The target is a bacterial helix-turn-helix transcriptional regulator.

Target sequence: MPKVPFNEVMNKVRKRHNLTQSDVSIKSGLSLKRIQNIEKGEYYFTGVHQIANLCDALQMGRLAKKRWVYELSEYVKIPEYIYSPHQRDKNS

Starting binder: GVLEKYDEASDLMLELALDPNNKEVQDKIAKILEENPSDEFKEGLFDFIMKKFKDKDEAFAALMVLIAFAELGGPGALPLYFPNQ

Modelled complex:
């Protein structure tokens, strides 16, 4: 099933709107380095809200945003202390 | 009913993702969305596609067609998502 991956869509959409990577960084609240890495295909997010904010900075519509949140959610990293299988330390 | 419209539209959208220059399929999709312009219809169709296609790649391809027609003005936006078409 041929399709353009998100980083290529991001590049095309950004340029279609005459946005620099710096513009997207400012609008999304993600660092410039993070924006550069995502556009290279290096996806890393600390929450789904970051994906949604990025799509908003790229001026994507509601359906497009929902679709990319679904696809990119696997790259959301949950802090280990929240995921930890250990019981809470009883003396803490 | 609405479910039959969703089923028809979703099959056409997957068919178009596999053959983006198929003008007959483009026109059928456009007609369904023109006859059902509400945001409620489009959101329901989105959710239906995600449930209908067990293969995530197929679901996502059909959704990109929906997005092209619903949010980007129609088949002219398909190269954004399906290059070299």

All structures and binding changes described here are computational predictions, and none has been confirmed by measurement.

## Design 1: positions 43, 60, 66 and 71

If I had to sum up the prediction for E43->D, F60->R, L66->V and E71->D, it'd be far worse. The complex cannot be modelled reliably, so I can only reason from the old contacts. Binder F60 lies against target R67, Y70 and E71, where an arginine would meet a like charge in R67. Binder E71 hydrogen-bonds to the backbone of target R62, L63 and A64, which a shorter aspartate may not reach. Neither suspect is tested alone, and the starting binder remains the working design.

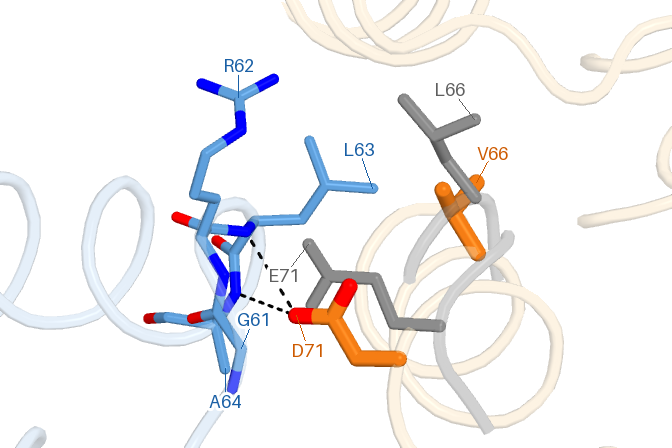
E71->D and L66->V beside target G61, R62, L63 and A64, with old side chains in gray, new ones in orange and target residues in blue. Each close-up shows one of several predicted models, with close polar atoms joined by dashes; the text counts only contacts that most of the models share.

## Design 2: positions 43, 46, 57 and 81

Adding E43->N, F46->V, D57->W and Y81->M should make predicted binding far weaker. Again, no dependable placement emerges. The substitutions remove the acids that pair with target R62, K66 and K3, along with the rings that cover target L63, K66, R67, Y70 and V9. Any of those losses could matter, and nothing is kept.

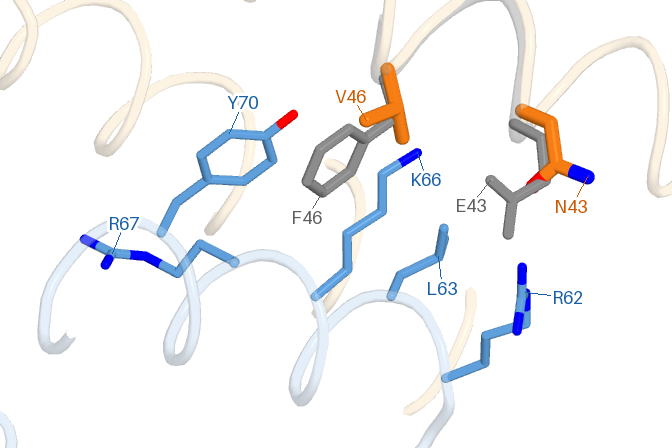
F46->V and E43->N, laid onto the earlier design's pose, with target R62, L63, K66, R67 and Y70.

## Design 3: positions 43 and 64

As for E43->D with M64->D, the binder is predicted to hold the target far more tightly. In binder helix 3, D43 keeps the salt bridges to target R62 and K66. In helix 4, M64 rested against target R67 and W68, whereas D64 forms a salt bridge with R67. Binder D39 also gains a bridge to target R62, while binder D47 loses its bridge to K66. Charge pairing along this basic helix plausibly helps, though I cannot divide the credit. Both substitutions enter the working design.

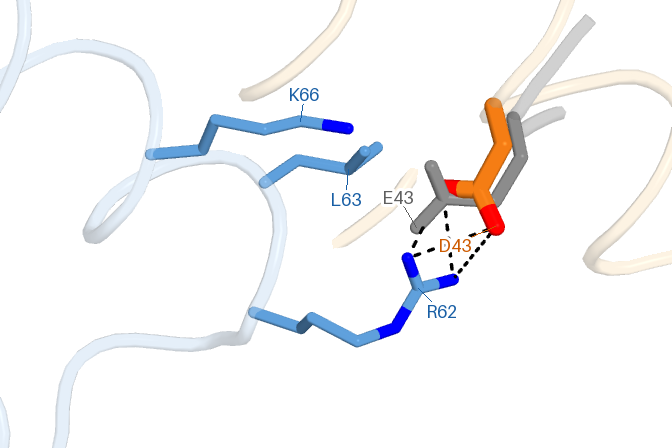
E43->D beside target R62, L63 and K66.

## Design 4: positions 46, 60, 77 and 81

My summary of F46->W, F60->V, A77->G and Y81->M is far worse predicted binding. Binder W46 retains target L63, K66 and R67 but misses Y70. V60 also loses that tyrosine and only grazes target R67 and E71, and M81 gives up target V9. Although binder K56 now meets Y70, I suspect it is a poor replacement for two phenylalanine rings. The working design stands.

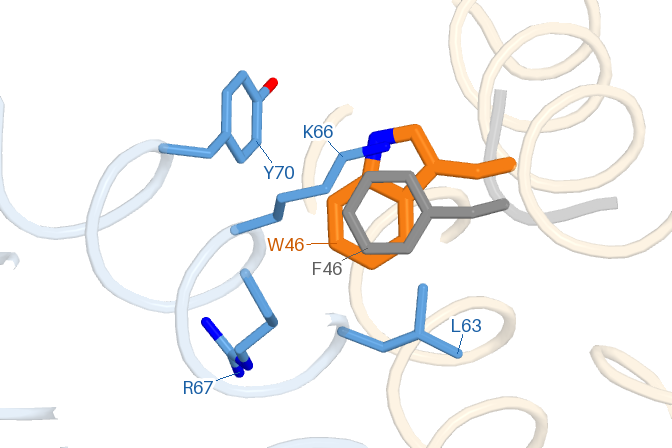
F46->W among target L63, K66, R67 and Y70.

## Design 5: positions 64 and 67

Introducing D64->G and I67->F is expected to weaken binding greatly. The modelled pose is too uncertain to read. Glycine necessarily removes the salt bridge to target R67 and may loosen binder helix 4, while phenylalanine may be too bulky for the space I67 fills among target L63, A64 and R67. Both are dropped.

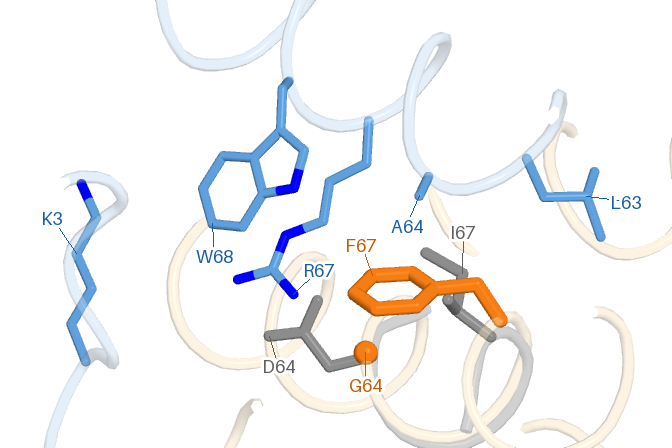
I67->F and D64->G with target K3, L63, A64, R67 and W68.

## Design 6: positions 46 and 47

With F46->P and D47->E, the binder is predicted to hold on far more loosely. Of the four target residues under the F46 ring, proline reaches only L63, and it probably distorts helix 3 because it lacks a backbone NH. Binder position 47 merely trades a faint contact with target K66 for one with Y70. Binder D43 also loses its bridge to target K66. Neither substitution stays.

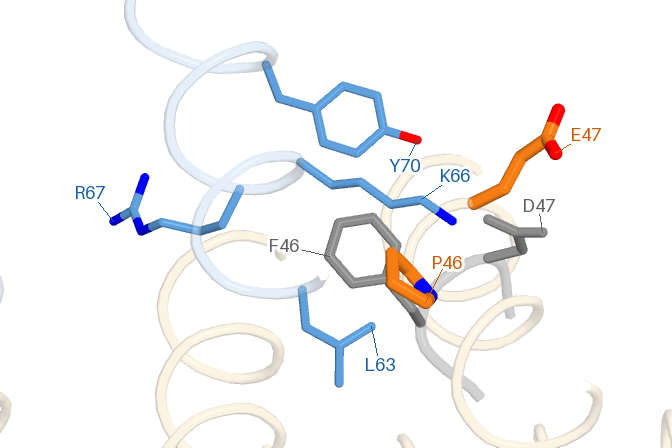
F46->P and D47->E facing target L63, K66, R67 and Y70.

## Design 7: positions 43 and 46

In short, the prediction for D43->P and F46->A is far worse. Binder P43 touches target R62 but cannot form salt bridges, and A46 scarcely reaches target L63. Binder D47 regains target K66, but D39 loses its bridge to R62. This again suggests that F46 matters, although a helical proline confounds the comparison. The working design is unchanged.

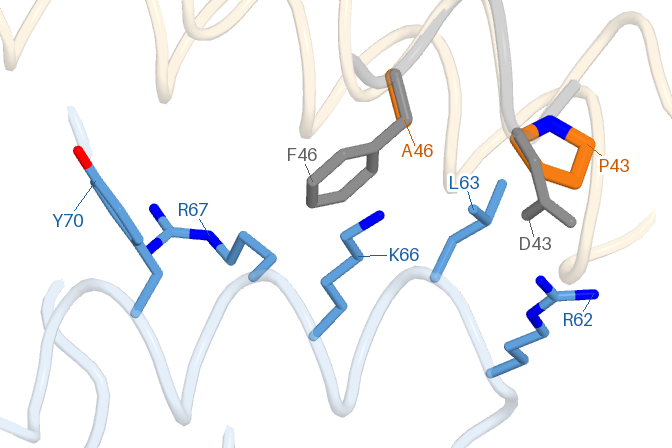
F46->A and D43->P near target R62, L63, K66, R67 and Y70.

## Design 8: positions 7 and 18

Adding D7->E and L18->K should make modelled binding tighter. Both sit in binder helix 1. Position 7 has no persistent target contact in either form, and K18 lies against target M1 as the leucine did. Elsewhere, binder P83 picks up target P2 and binder D57 loses target K3. These small shifts do not really explain the gain, but both substitutions are carried forward.

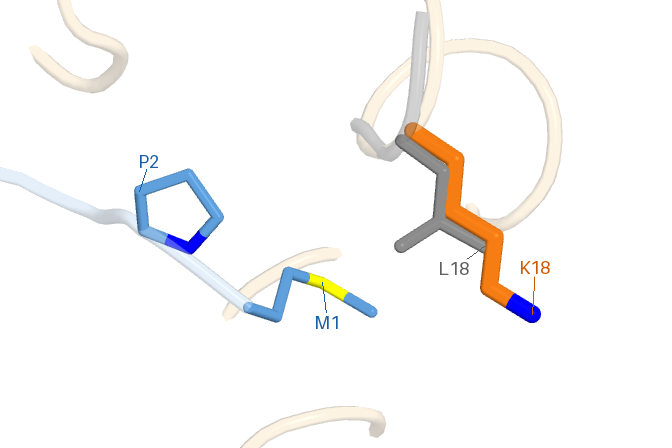
L18->K next to target M1 and P2.

## Design 9: positions 82 and 83

Regarding F82->L and P83->A, the prediction is a looser hold on the target. In the binder's C-terminal loop, F82 rests on target K3 and P83 on target P2. Their smaller replacements make only glancing contacts around target K3 and V4, so the loop probably supports the target's N-terminal stretch less well. Design 8 remains the working design.

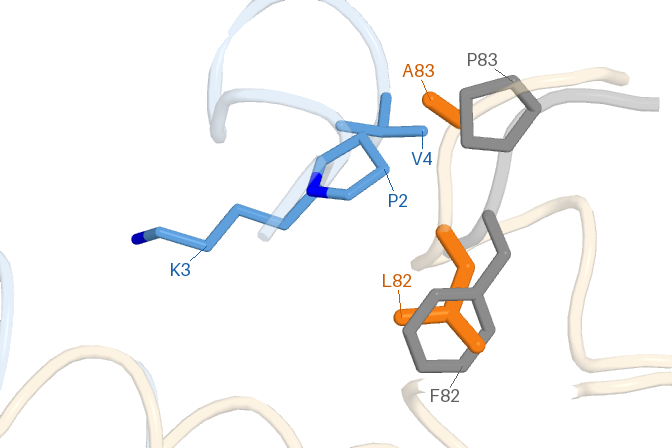
P83->A and F82->L alongside target P2, K3 and V4.

## Design 10: positions 39 and 58

If I had one word for the computed effect of D39->N and E58->G, it'd be worse. Binder N39 still meets target R62, but a hydrogen bond replaces the salt bridge. G58 loses a marginal contact with target M1 and puts a flexible residue into helix 4. Either the lost charge or a less stable helix could be responsible, and the pair is discarded.

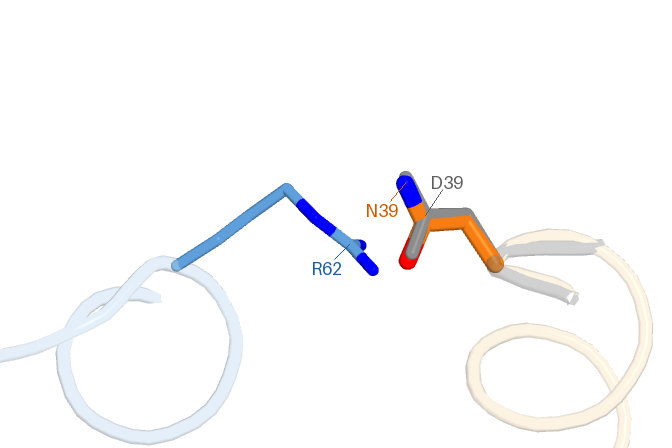
D39->N opposite target R62.

## Design 11: positions 77 and 82

Putting in A77->N and F82->V is expected to weaken binding. Binder position 77 has no lasting target contact either way, but residue 82 moves from target K3 to V13 and R16. Binder L80 loses target K12, and Y81 loses its backbone hydrogen bond to target V4. The binder's tail seems to settle less favorably, despite a new contact between its P79 and target V4. Neither change is retained.

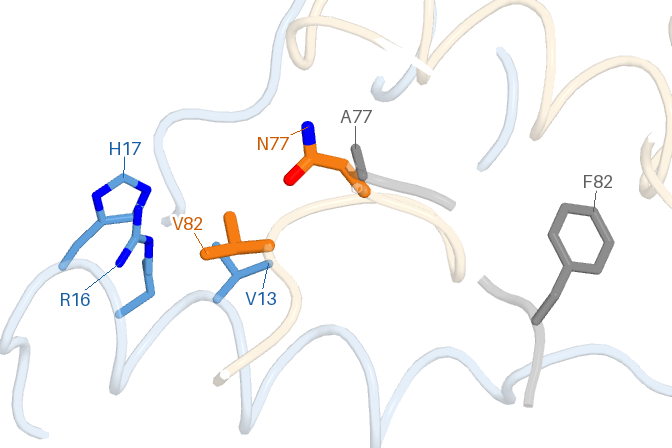
F82->V and A77->N with target V13, R16 and H17, the old binder laid onto the new pose.

## Design 12: positions 39, 42, 64 and 81

As for D39->E, K42->V, D64->L and Y81->F, the binder is predicted to grip the target more tightly. Binder E39 keeps the bridge to target R62, and V42 sits against target L63, which the lysine only brushed. L64 exchanges a salt bridge for packing against target V4, R67 and W68. F81 keeps target V9, though not the backbone hydrogen bond to V4. Binder D47 takes over target K66 from D43, and F60 gains a backbone hydrogen bond with target R67. I read this as better nonpolar coverage with acids still around it. All four substitutions join the working design.

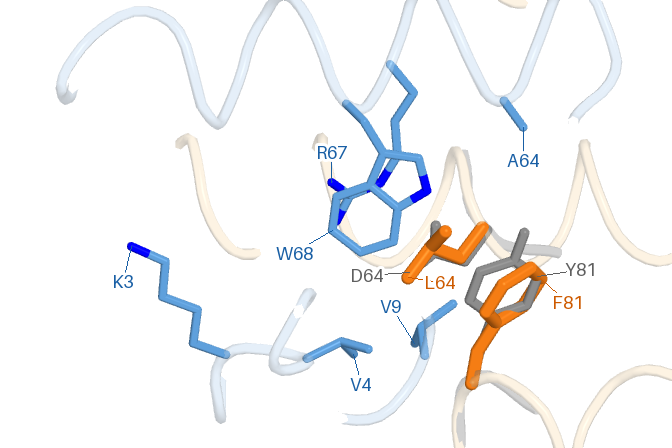
Y81->F and D64->L amid target K3, V4, V9, A64, R67 and W68.

## Design 13: positions 39, 58, 67 and 71

Summed up, E39->R, E58->F, I67->M and E71->D are predicted to be far worse. There is no trustworthy pose to inspect. Binder R39 would put a positive charge beside target R62, and D71 shortens the side chain that reaches the target backbone. E71->D also appears in design 1, with the same outcome, which is suggestive without isolating it. Design 12 stays in place.

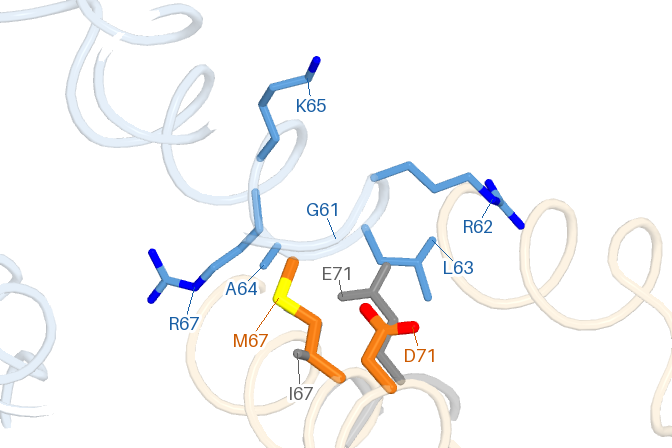
E71->D and I67->M, laid onto the earlier design's pose, with target G61 through K65 and R67.

## Design 14: positions 39 and 81

Making the reversions E39->D and F81->Y should weaken predicted binding. Binder D39 still bridges to target R62, and Y81 touches target V4 as well as V9, but binder F82 loses V4. The contacts offer little explanation beyond that. At least one of E39 and F81 appears to contribute here, and both remain.

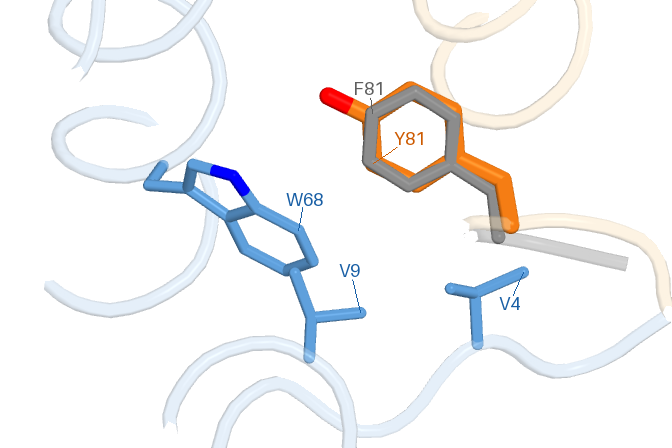
F81->Y beside target V4, V9 and W68.

## Design 15: positions 14 and 80

With L14->I and L80->G, the computed hold on the target is far looser. Binder residue 14 only skims target M1 either way. L80 lies across target K12 and V13, whereas glycine offers just a backbone hydrogen bond to K12. Farther off, binder F46 loses target L63 and Y70, so removing the leucine may shift how the whole binder sits. The pair is not kept.

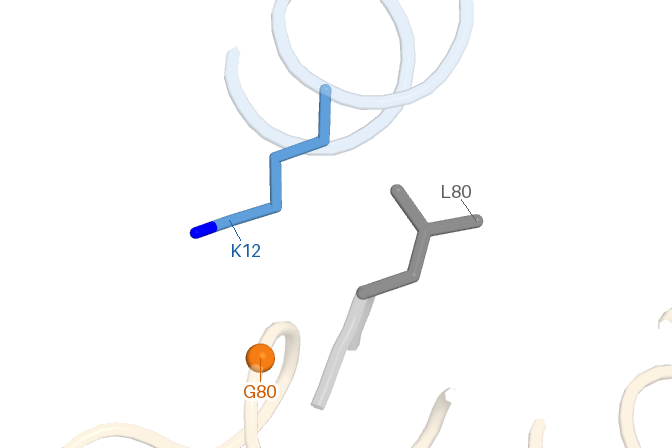
L80->G near target K12, the old binder laid onto the new pose.

## Design 16: positions 42 and 80

In a word, the prediction for V42->K and L80->I is neutral. Binder K42 largely withdraws from target L63, while binder L66 comes into contact with it. Residue 80 moves from target K12 and V13 to R16. Both positions seem to have some latitude, unless opposing effects cancel. With the two designs about level, the working design stays.

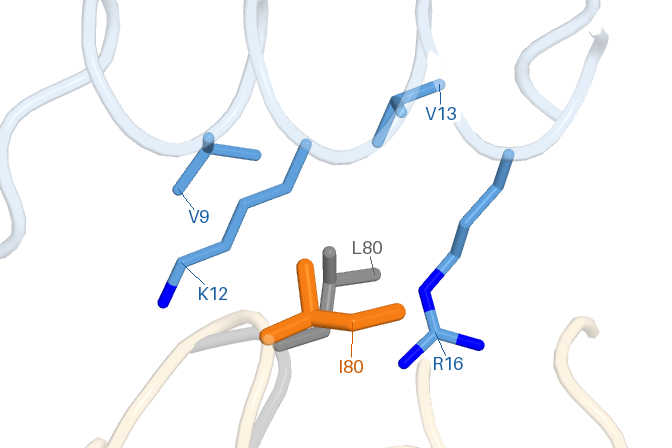
L80->I with target V9, K12, V13 and R16.

## Design 17: positions 57, 64, 76 and 81

Adding D57->N, L64->D, G76->A and F81->Y is expected to make binding weaker. Binder positions 57 and 76 have little or no target contact. D64 restores the bridge to target R67 but gives up V4 and W68, and Y81 restores the backbone hydrogen bond to target V4. Binder F60 loses its hydrogen bond with target R67. The recovered polar contacts apparently do not repay the losses. Aspartate 64 was part of a large gain in design 3, but there it replaced methionine in a different background. Nothing is adopted.

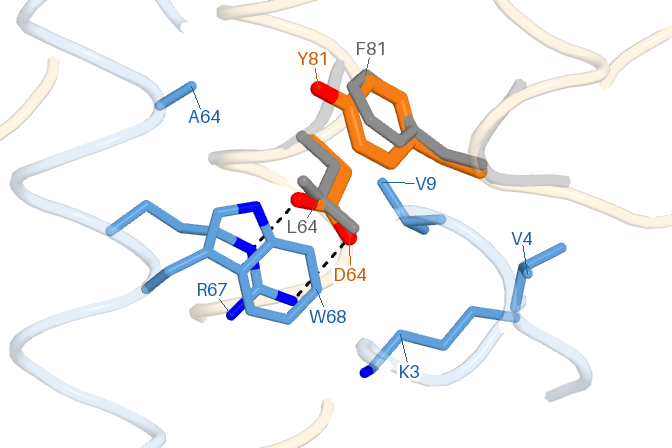
F81->Y and L64->D among target K3, V4, V9, A64, R67 and W68.

## Design 18: positions 18, 42, 63 and 80

Regarding K18->E, V42->L, L63->I and L80->F, the binder is predicted to bind far more loosely. Each new side chain keeps its predecessor's target partners, and F80 even adds a backbone hydrogen bond to target K12, so the local contacts do not explain the drop. As in design 15, binder F46 loses target L63 and binder F60 loses its hydrogen bond with target R67, hinting at a disturbed central fit. These substitutions are set aside.

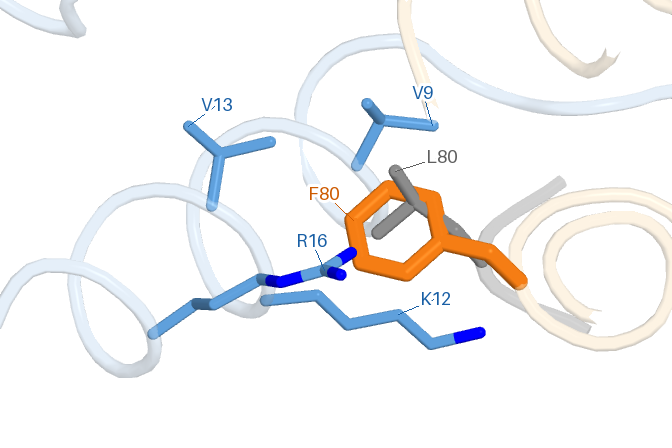
L80->F alongside target V9, K12, V13 and R16.

## The resulting binder

Design 12 is the best overall, with a confidently modelled interface and far better predicted binding than the start. Its net substitutions are D7->E, L18->K, D39->E, K42->V, E43->D, M64->L and Y81->F.

Final sequence: GVLEKYEEASDLMLELAKDPNNKEVQDKIAKILEENPSEEFVDGLFDFIMKKFKDKDEAFAALLVLIAFAELGGPGALPLFFPNQ

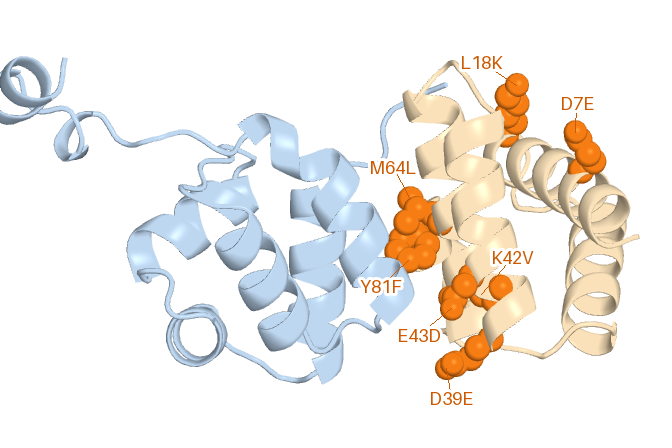
The whole final complex, with the target in pale blue, the binder in pale orange and side chains that differ from the start as orange spheres.

## What this target wants

The predictions favor a nonpolar face on binder helices 3 and 4, laid along target L63, R67, W68 and Y70. That means phenylalanines at binder positions 46 and 60, isoleucine at 67 and leucine at 64, where an aspartate pairing with target R67 is also workable. Around this face they favor acids: binder E39 and D43 for target R62, D47 for target K66, and a full-length glutamate at 71 for the backbone at the start of the target helix.

Toward the binder's C terminus, the models prefer leucine or isoleucine at 80, phenylalanine at 81 against target V9, and phenylalanine at 82 beside the target's N-terminal stretch.

They disfavor prolines in helix 3, glycine in place of contacting side chains, smaller replacements for the interface phenylalanines, and arginines facing target R62 or R67. Because every design changes several residues at once, these preferences are inferences from combinations.